# Fitting a helical minibinder to HpaR

How can a small helical protein cover a surface that is part oil and part charge? This site on HpaR, the bacterial regulator of the homoprotocatechuate degradation operon, mixes aromatic rings and methionines with threonines and lysines. A binder has to bury the nonpolar groups while leaving the polar ones either a partner or access to water.

The target sequence: MKTDLGFYIKKLENLLQRQAYKAYHGKNDNDYSLMNMWITDFLTDHESKDIFPKDIEEEFFITRATTSKMLALMEKKELIARESVPEDGRLKKIVLLPKGRELQKKCIQMRDKIEEKLTVNLTEEEKKQFLIISKKIIDGMS

The starting binder, 69 residues long: GNAEKREELRRYFRREKREFEERKEELSRRFAAGTDEEDVDSLFQQFYYAGQDFKDFRDSYRRKMRELA

Structure prediction before any mutation:
Amino acid sequence: MKTDLGFYIKKLENLLQRQAYKAYHGKNDNDYSLMNMWITDFLTDHESKDIFPKDIEEEFFITRATTSKMLALMEKKELIARESVPEDGRLKKIVLLPKGRELQKKCIQMRDKIEEKLTVNLTEEEKKQFLIISKKIIDGMS
Amino acid sequence: GNAEKREELRRYFRREKREFEERKEELSRRFAAGTDEEDVDSLFQQFYYAGQDFKDFRDSYRRKMRELA
């Protein structure tokens, strides 16, 4: 039996990917990608300020060309719109449309469901210790 | 002294940043090509992980430069 932490971390990562895939495709329209979900989640988290395509590039470490293509596709799906800002008509902020807000709510539900599955056999103390130990490992490896 | 250490660290950071930008361009080309061999979501994950690694490295660099100031 392998006793390496790395072996189990890899198994956990693989399980997480499968659970996210199942949640994404189980009850959602096939027209929405995981990329669409992550961007709408980012927009919701930063609703208090104007978000521009450059912020997407920086957050997700993607090129301007890739960002432009992704945003155009999301506009076609009616998840987002672009609006001019009063101070500079050349700048267009990204706003979340009702369909995008609905998708974001589904993302939250999926994350909550995955978290329930992860913790189903854990006590609150075990979860707390896992977080503490994980942070120590990350700090040591950084 | 500290001036020499800062310059060495700065050169190292510039090299790593250049390599990250090259990786980013490679992933961008694959995404634009829409190859059948890679899942779009898998390619997006590669962007994310490469970016997170670089972000951690950049934060470490900034901290070390402040310590050497």
């Amino acid at each position: 039996m392998k006793t390496d932490l790395g072996f189990y971390i890899k198994k956990l990562e693989n399980l997480l990917q499968r659970q996210a895939y199942k949640a994404y495709h189980g009850k959602n329209d096939n027209d929405y990608s995981l990329m669409n979900m992550w961007i709408t989640d980012f927009l919701t988290d930063h609703e208090s300020k104007d978000i521009f395509p450059k912020d997407i590039e920086e957050e997700f470490f993607i090129t301007r060309a890739t960002t432009s293509k992704m945003l155009a596709l999301m506009e076609k799906k009616e998840l987002i719109a672009r609006e001019s800002v009063p101070e500079d008509g050349r700048l267009k902020k990204i706003v979340l449309l009702p369909k995008g807000r609905e998708l974001q709510k589904k993302c939250i539900q999926m994350r909550d469901k995955i978290e329930e599955k992860l913790t189903v056999n854990l006590t609150e103390e075990e979860k707390k210790q896992f977080l503490i130990i994980s942070k120590k490992i990350i700090d040591g490896m950084s | 002294g500290n001036a020499e250490k800062r310059e060495e660290l700065r050169r190292y950071f510039r090299r790593e940043k250049r390599e990250f930008e090259e990786r980013k361009e490679e992933l961008s080309r694959r995404f634009a090509a829409g190859t059948d061999e890679e899942d779009v979501d898998s390619l997006f994950q590669q962007f994310y992980y490469a970016g997170q690694d670089f972000k951690d490295f950049r934060d470490s660099y900034r901290r070390k430069m402040r310590e050497l100031a």

A script made each variant from the baseline, meaning the best design up to that point. All structures and binding outcomes here came from computation, not from experiment. Target residues are marked as such, and all others belong to the binder.

## The binder's loop and flanking helices

Relative to the starting design, A32L with F57K made the predicted interaction stronger. In helix 1, A32 had only grazed target K69, whereas leucine rested against both target A65 and K69. The neighbouring F31 also gained a backbone hydrogen bond to that lysine. In helix 2, F57 had no steady partner, and K57 just reached target S142. The added nonpolar contact makes leucine the likelier contributor, but neither change was tested alone. Both entered the baseline.

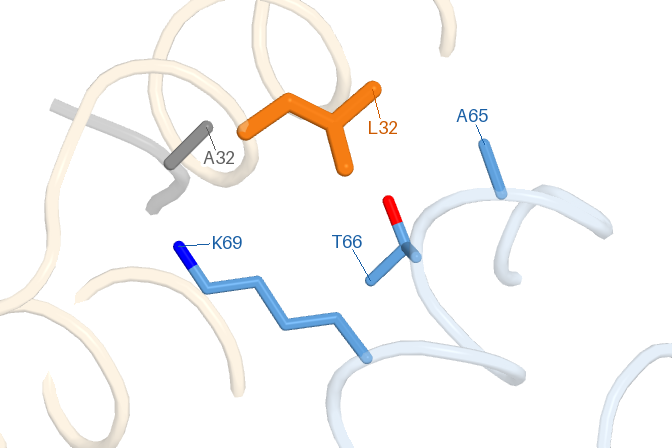
A32L beside target A65, T66 and K69, with the old side chain in gray, the new one in orange and target residues in blue. Here and below, any dashes link polar atoms that lie close in one sampled model; a bond that most other predictions lack is treated as absent in the text.

Introducing Q52R into helix 2 left predicted affinity about the same. Neither glutamine nor arginine made lasting contact with the target, so the new positive charge apparently found nothing to pair with. The baseline kept Q52.

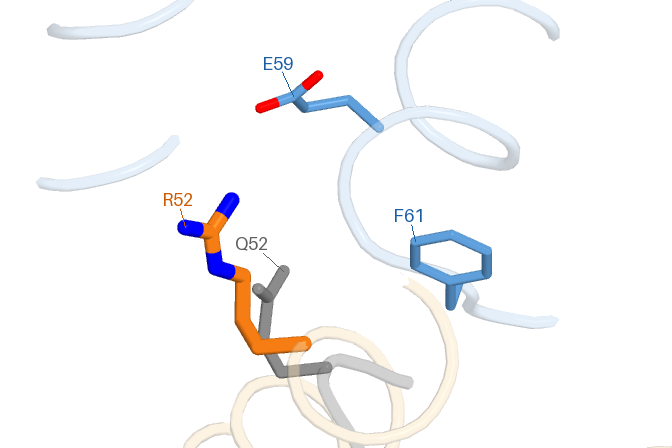
Q52R with target E59 and F61.

The T35D variant showed essentially unchanged binding in the model. This loop position had no steady hold on the target as either threonine or aspartate, and the added acid formed no salt bridge. T35 stayed.

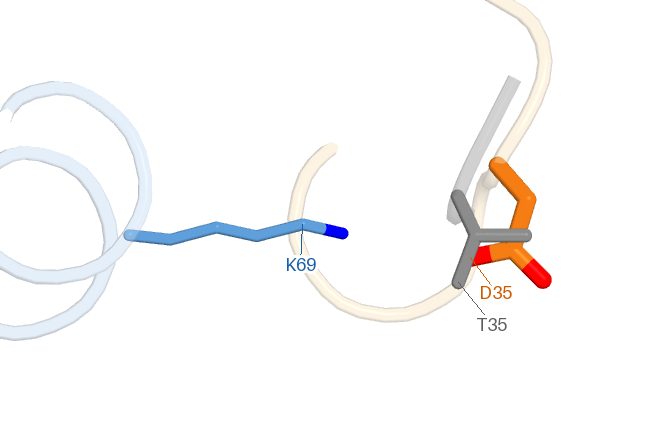
T35D with target K69.

Of the baseline and the G34A variant, the better predicted binder was the variant, by a wide margin. The loop glycine had only brushed target K69, while alanine made a backbone hydrogen bond to it, as L32 now did too. F31 gained contact with target M35, and F44 with target I62. Alanine allows fewer backbone conformations than glycine, so it may have settled the loop into a shape that suited the lysine. G34A was carried forward.

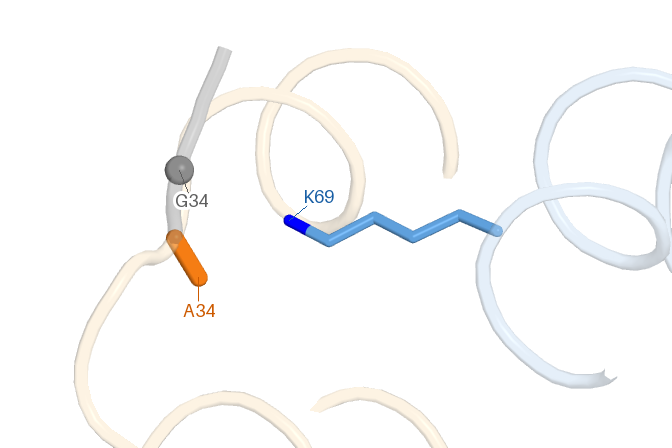
G34A with target K69.

## Polar contacts and their neighbours

E37L with Y49V yielded a binder predicted to grip the target less firmly than the baseline. Both changes lay in helix 2, where E37 had formed a salt bridge with target K77 and Y49 had leaned on target W38. Neither replacement kept a steady contact. F31 also lost target M70, and Q45 lost target W38. Removing either the charge or the ring could have been costly, and the pair was dropped.

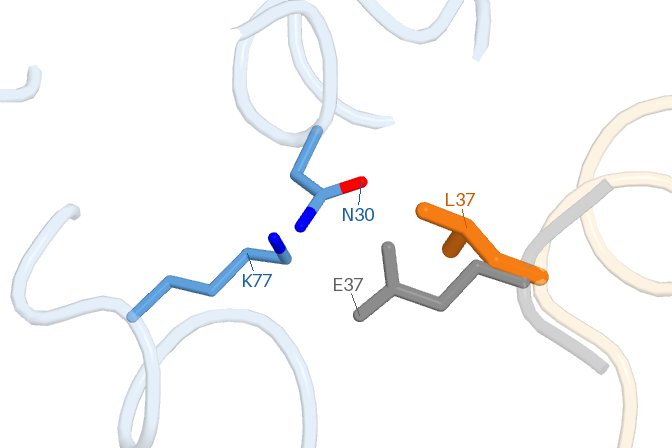
E37L with target N30 and K77.

According to the prediction, the variant carrying S28N and F47L bound worse than the baseline. In helix 1, N28 preserved serine's hydrogen bonds to target T63 and T66 and added one to the backbone of target T63. In helix 2, L47 held target I62 but lost the ring's contact with target T66. K24 also parted from target T63, and R58 from target F61. The lost packing may have outweighed the extra hydrogen bond. Neither change was kept.

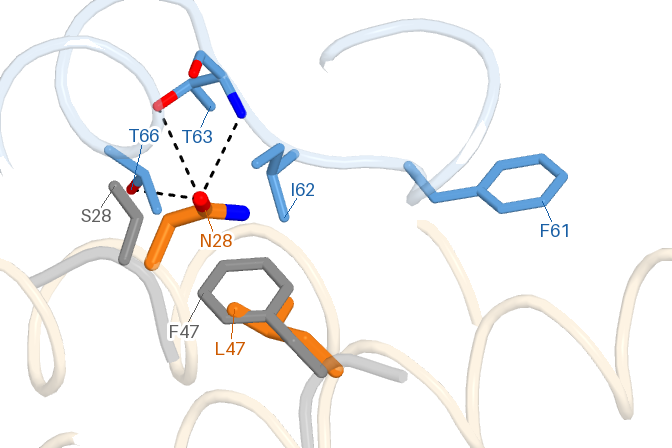
S28N and F47L with target F61, I62, T63 and T66.

Compared with the baseline, E37N weakened the modelled interaction. Asparagine traded the salt bridge to target K77 for a hydrogen bond to target N30. Since this change came alone, it suggests that a shorter, neutral side chain could not replace the charge pair, a reading that also fits the earlier leucine. E37 remained.

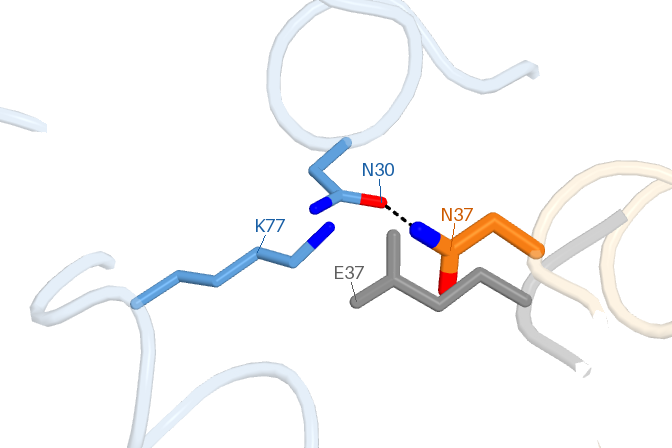
E37N with target N30 and K77.

Introducing K57R made little difference to computed affinity. Arginine lay more fully against target S142 than lysine had, but that serine ends the target chain, where closer contact may be worth little. The baseline retained K57.

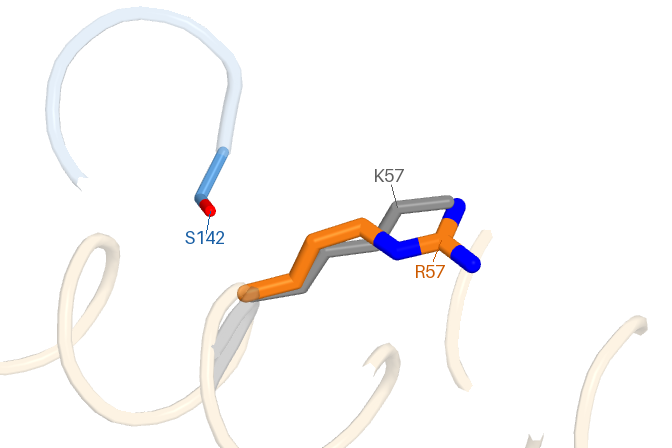
K57R with target S142.

## Around the target's aromatic patch

The F44I variant showed far poorer predicted binding. From helix 2, the phenylalanine had reached into a hydrophobic cluster of target M35, W38, I39, F60, I62 and M70. Isoleucine retained only target M35. The losses spread, with F31 and V40 leaving target M35 and D41 no longer resting on target L34. A hydrophobic side chain was apparently insufficient without the ring's reach and flat shape. F44 stayed.

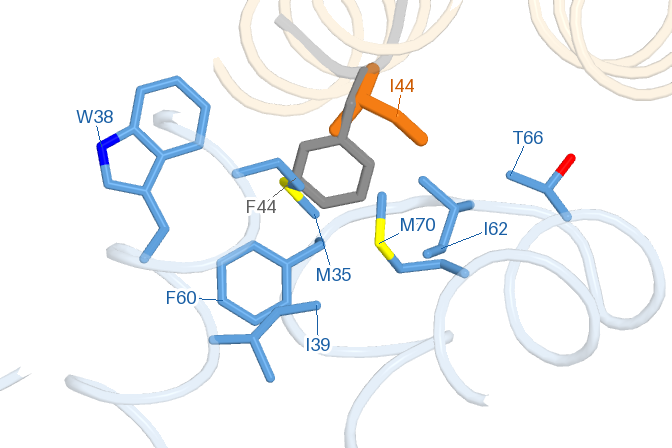
F44I among target M35, W38, I39, F60, I62 and M70.

Between the baseline and the variant with F20Y and V40L, the prediction favored the variant. In helix 1, Y20 touched target F61 more lightly than phenylalanine had. In helix 2, L40 exchanged valine's contact with target M35 for glancing ones with target K69 and L73.

Elsewhere, Y48 and Q52 gained target F61 as F54 lost it, and Q45 and Y49 left target W38. These mixed shifts do not clearly explain the gain or assign it to either change. Both joined the baseline.

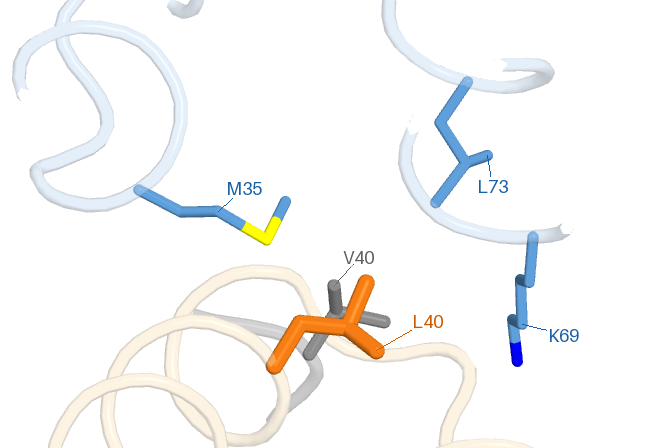
V40L with target M35, K69 and L73.

F44T with Q52F produced a binder expected to hold the target less firmly than this new baseline. Threonine kept target M35, W38 and M70 but lost target I39, F60 and I62. F52 only skimmed target F61, against which glutamine had rested. K55 gained contact with that ring, while S60 lost target S142 and R63 lost its salt bridge to target D139. An underfilled hydrophobic cluster is a plausible cause, though Q52F may have contributed. Both were set aside.

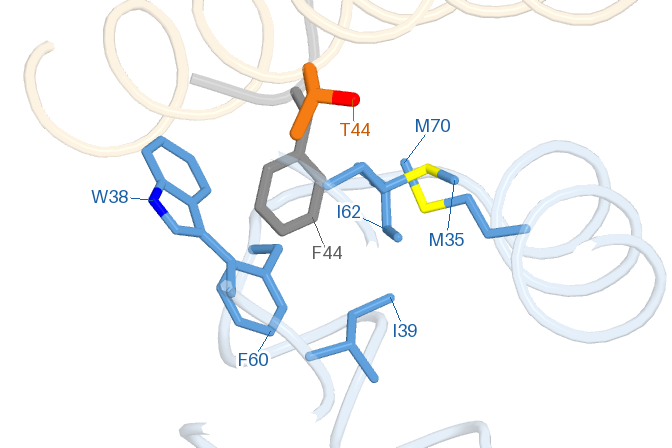
F44T among target M35, W38, I39, F60, I62 and M70.

In the prediction, the variant combining Q45Y and K57M bound much as the baseline did. In helix 2, tyrosine met target W38 where glutamine had met target L34, possibly an even trade. Methionine, like lysine, made only faint contact with target S142. Neither change was adopted.

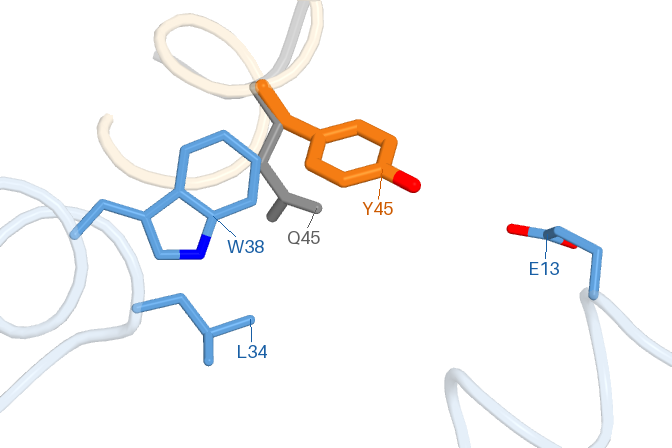
Q45Y with target E13, L34 and W38.

Relative to the baseline, Q45L with K55M made the computed interaction neither clearly stronger nor weaker. Leucine kept target L34 and added target W38, and further along helix 2 methionine sat more snugly against target F61 than lysine had. However, S60 lost target S142, and the salt bridge from R63 to target D139 disappeared. Gains and losses may have cancelled, and the baseline stood.

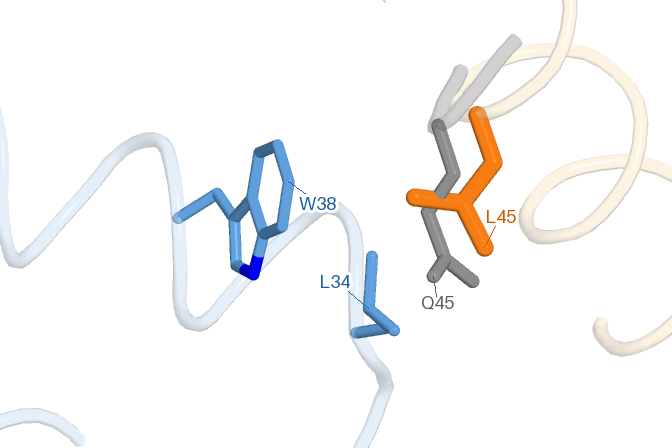
Q45L with target L34 and W38.

Introducing D41S into helix 2 left predicted affinity roughly unchanged. Aspartate had hydrogen-bonded to target Y24 and the backbone of target L34 and M35, while lying against target S33 and L34. Serine kept only the bond to the target M35 backbone. The contacts do not explain why shedding so much cost so little. D41 was retained.

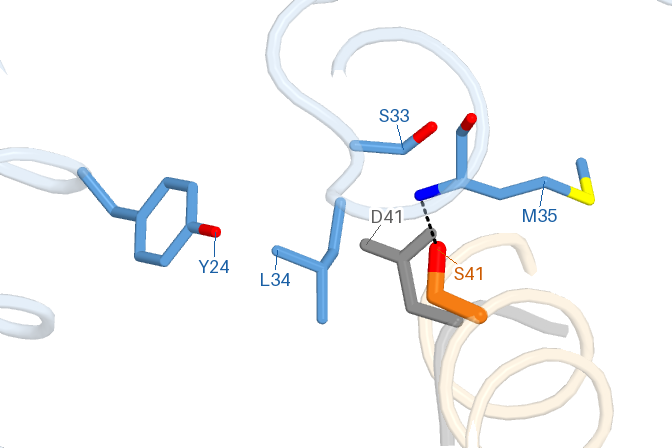
D41S with target Y24, S33, L34 and M35.

## Along the face of helix 2

The G51Q variant showed much poorer binding in the model. Glycine had lain just within reach of target F61. Glutamine pressed against target F60 and F61 and hydrogen-bonded to the backbone of target E59, while Y20 and K55 also gained target F61. Yet Y48 lost both target F60 and F61, and F44 lost target I39. The new side chain probably took up room that those binder rings needed to seat properly. G51 stayed.

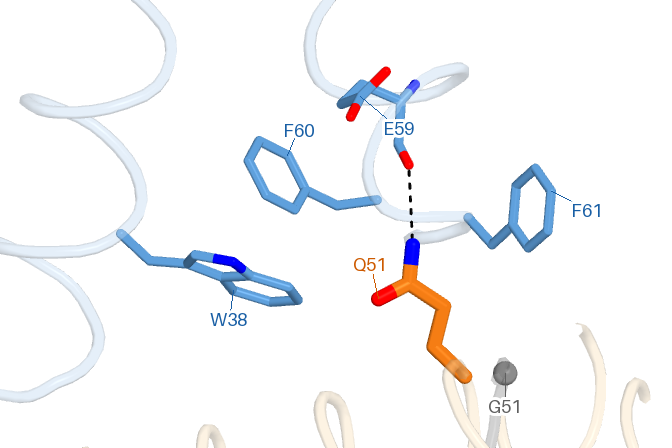
G51Q with target W38, E59, F60 and F61.

Of the baseline and the variant pairing E37N with G51A, the baseline was by far the better predicted binder. N37 reduced the salt bridge with target K77 to a passing touch. A51 settled against target F61, but Y48 and Q52 lost that ring, and F44 again lost target I39. E37N alone had cost less on an earlier baseline, hinting that even a methyl group crowded position 51. The pair was discarded.

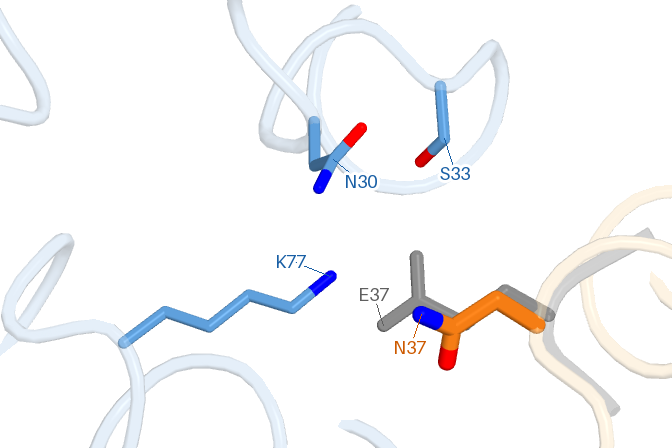
E37N with target N30, S33 and K77.

F44V gave a binder with a looser predicted grip than the baseline. Valine reached target M35 and W38 but none of the rest of the cluster, although Q45 picked up target W38. Once more, a branched side chain seemed unable to stand in for the ring. The contacts leave it unclear why the smaller valine fitted less badly than isoleucine, which was tried on a different baseline. F44 was kept.

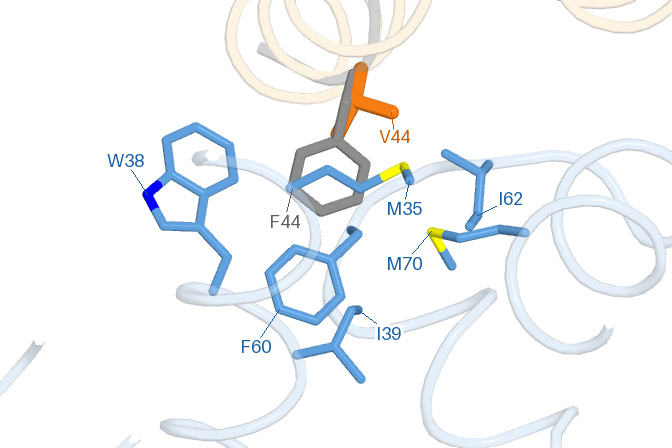
F44V among target M35, W38, I39, F60, I62 and M70.

According to the prediction, the variant with L40Y and R63A bound about as well as the baseline. Tyrosine turned leucine's light contacts with target K69 and L73 into fuller ones and added target M35. Alanine gave up the salt bridge to target D139. The effects may have offset each other, or both may have been small. Neither change went forward.

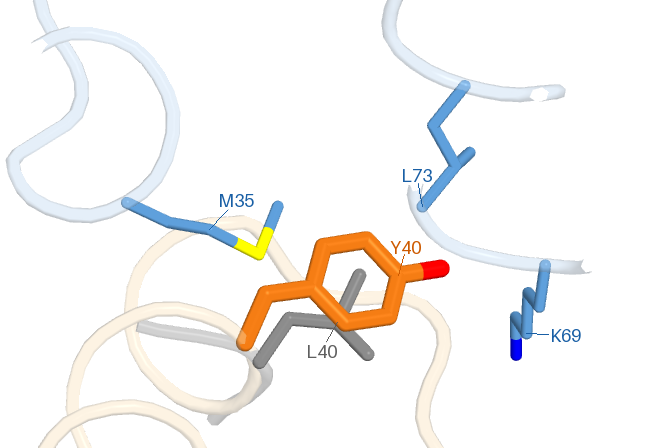
L40Y with target M35, K69 and L73.

Against the baseline, G51W with D56L made the predicted interaction far weaker. Tryptophan lay against target F61, which glycine had only brushed, while Y48 and Q52 lost that ring and K24 lost target T63. L56 rested on target I138, where aspartate had grazed target I138 and S142. Crowding at position 51 would fit the glutamine and alanine variants too, although a cost from D56L cannot be excluded. Both were dropped.

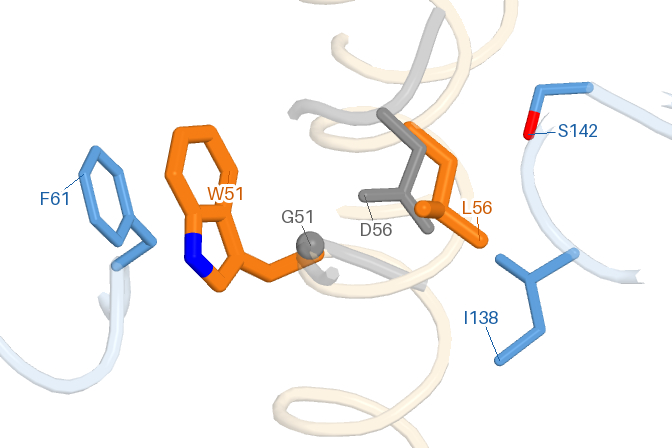
G51W and D56L with target F61, I138 and S142.

## The whole interface

The best design overall carried F20Y, A32L, G34A, V40L and F57K. It was predicted to bind far better than the start, and its interface was modelled with confidence.

Its sequence: GNAEKREELRRYFRREKREYEERKEELSRRFLAATDEEDLDSLFQQFYYAGQDFKDKRDSYRRKMRELA

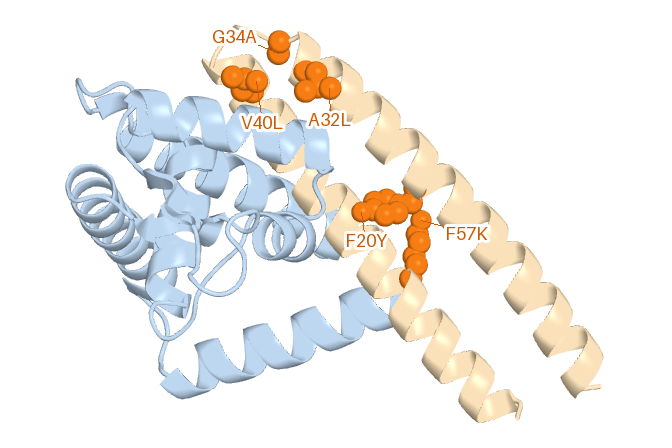
The final complex, with the target in pale blue, the binder in pale orange and side chains that differ from the start as orange spheres.

The predictions favored an aromatic centre, with phenylalanine at binder position 44 spanning target M35, W38, I39, F60, I62 and M70. F31, F47 and Y48 extended that surface, though none was changed alone. Position 51 did best as glycine, probably because it let Y48 reach target F61.

Around that centre, they favored alanine at 34, with backbone hydrogen bonds to target K69, and glutamate at 37, opposite target K77. Serine at 28 supplied hydrogen bonds to target T63 and T66. Leucines at 32 and 40 belonged to favored pairs, so their individual worth remained uncertain. Positions 35, 41, 45, 52, 55, 57 and 63 each accepted a substitution, alone or in a pair, with little predicted effect.

On this computed evidence, the things to avoid are a smaller branched side chain at 44, loss of the negative charge at 37, and added bulk at 51, even when that bulk makes new contacts of its own.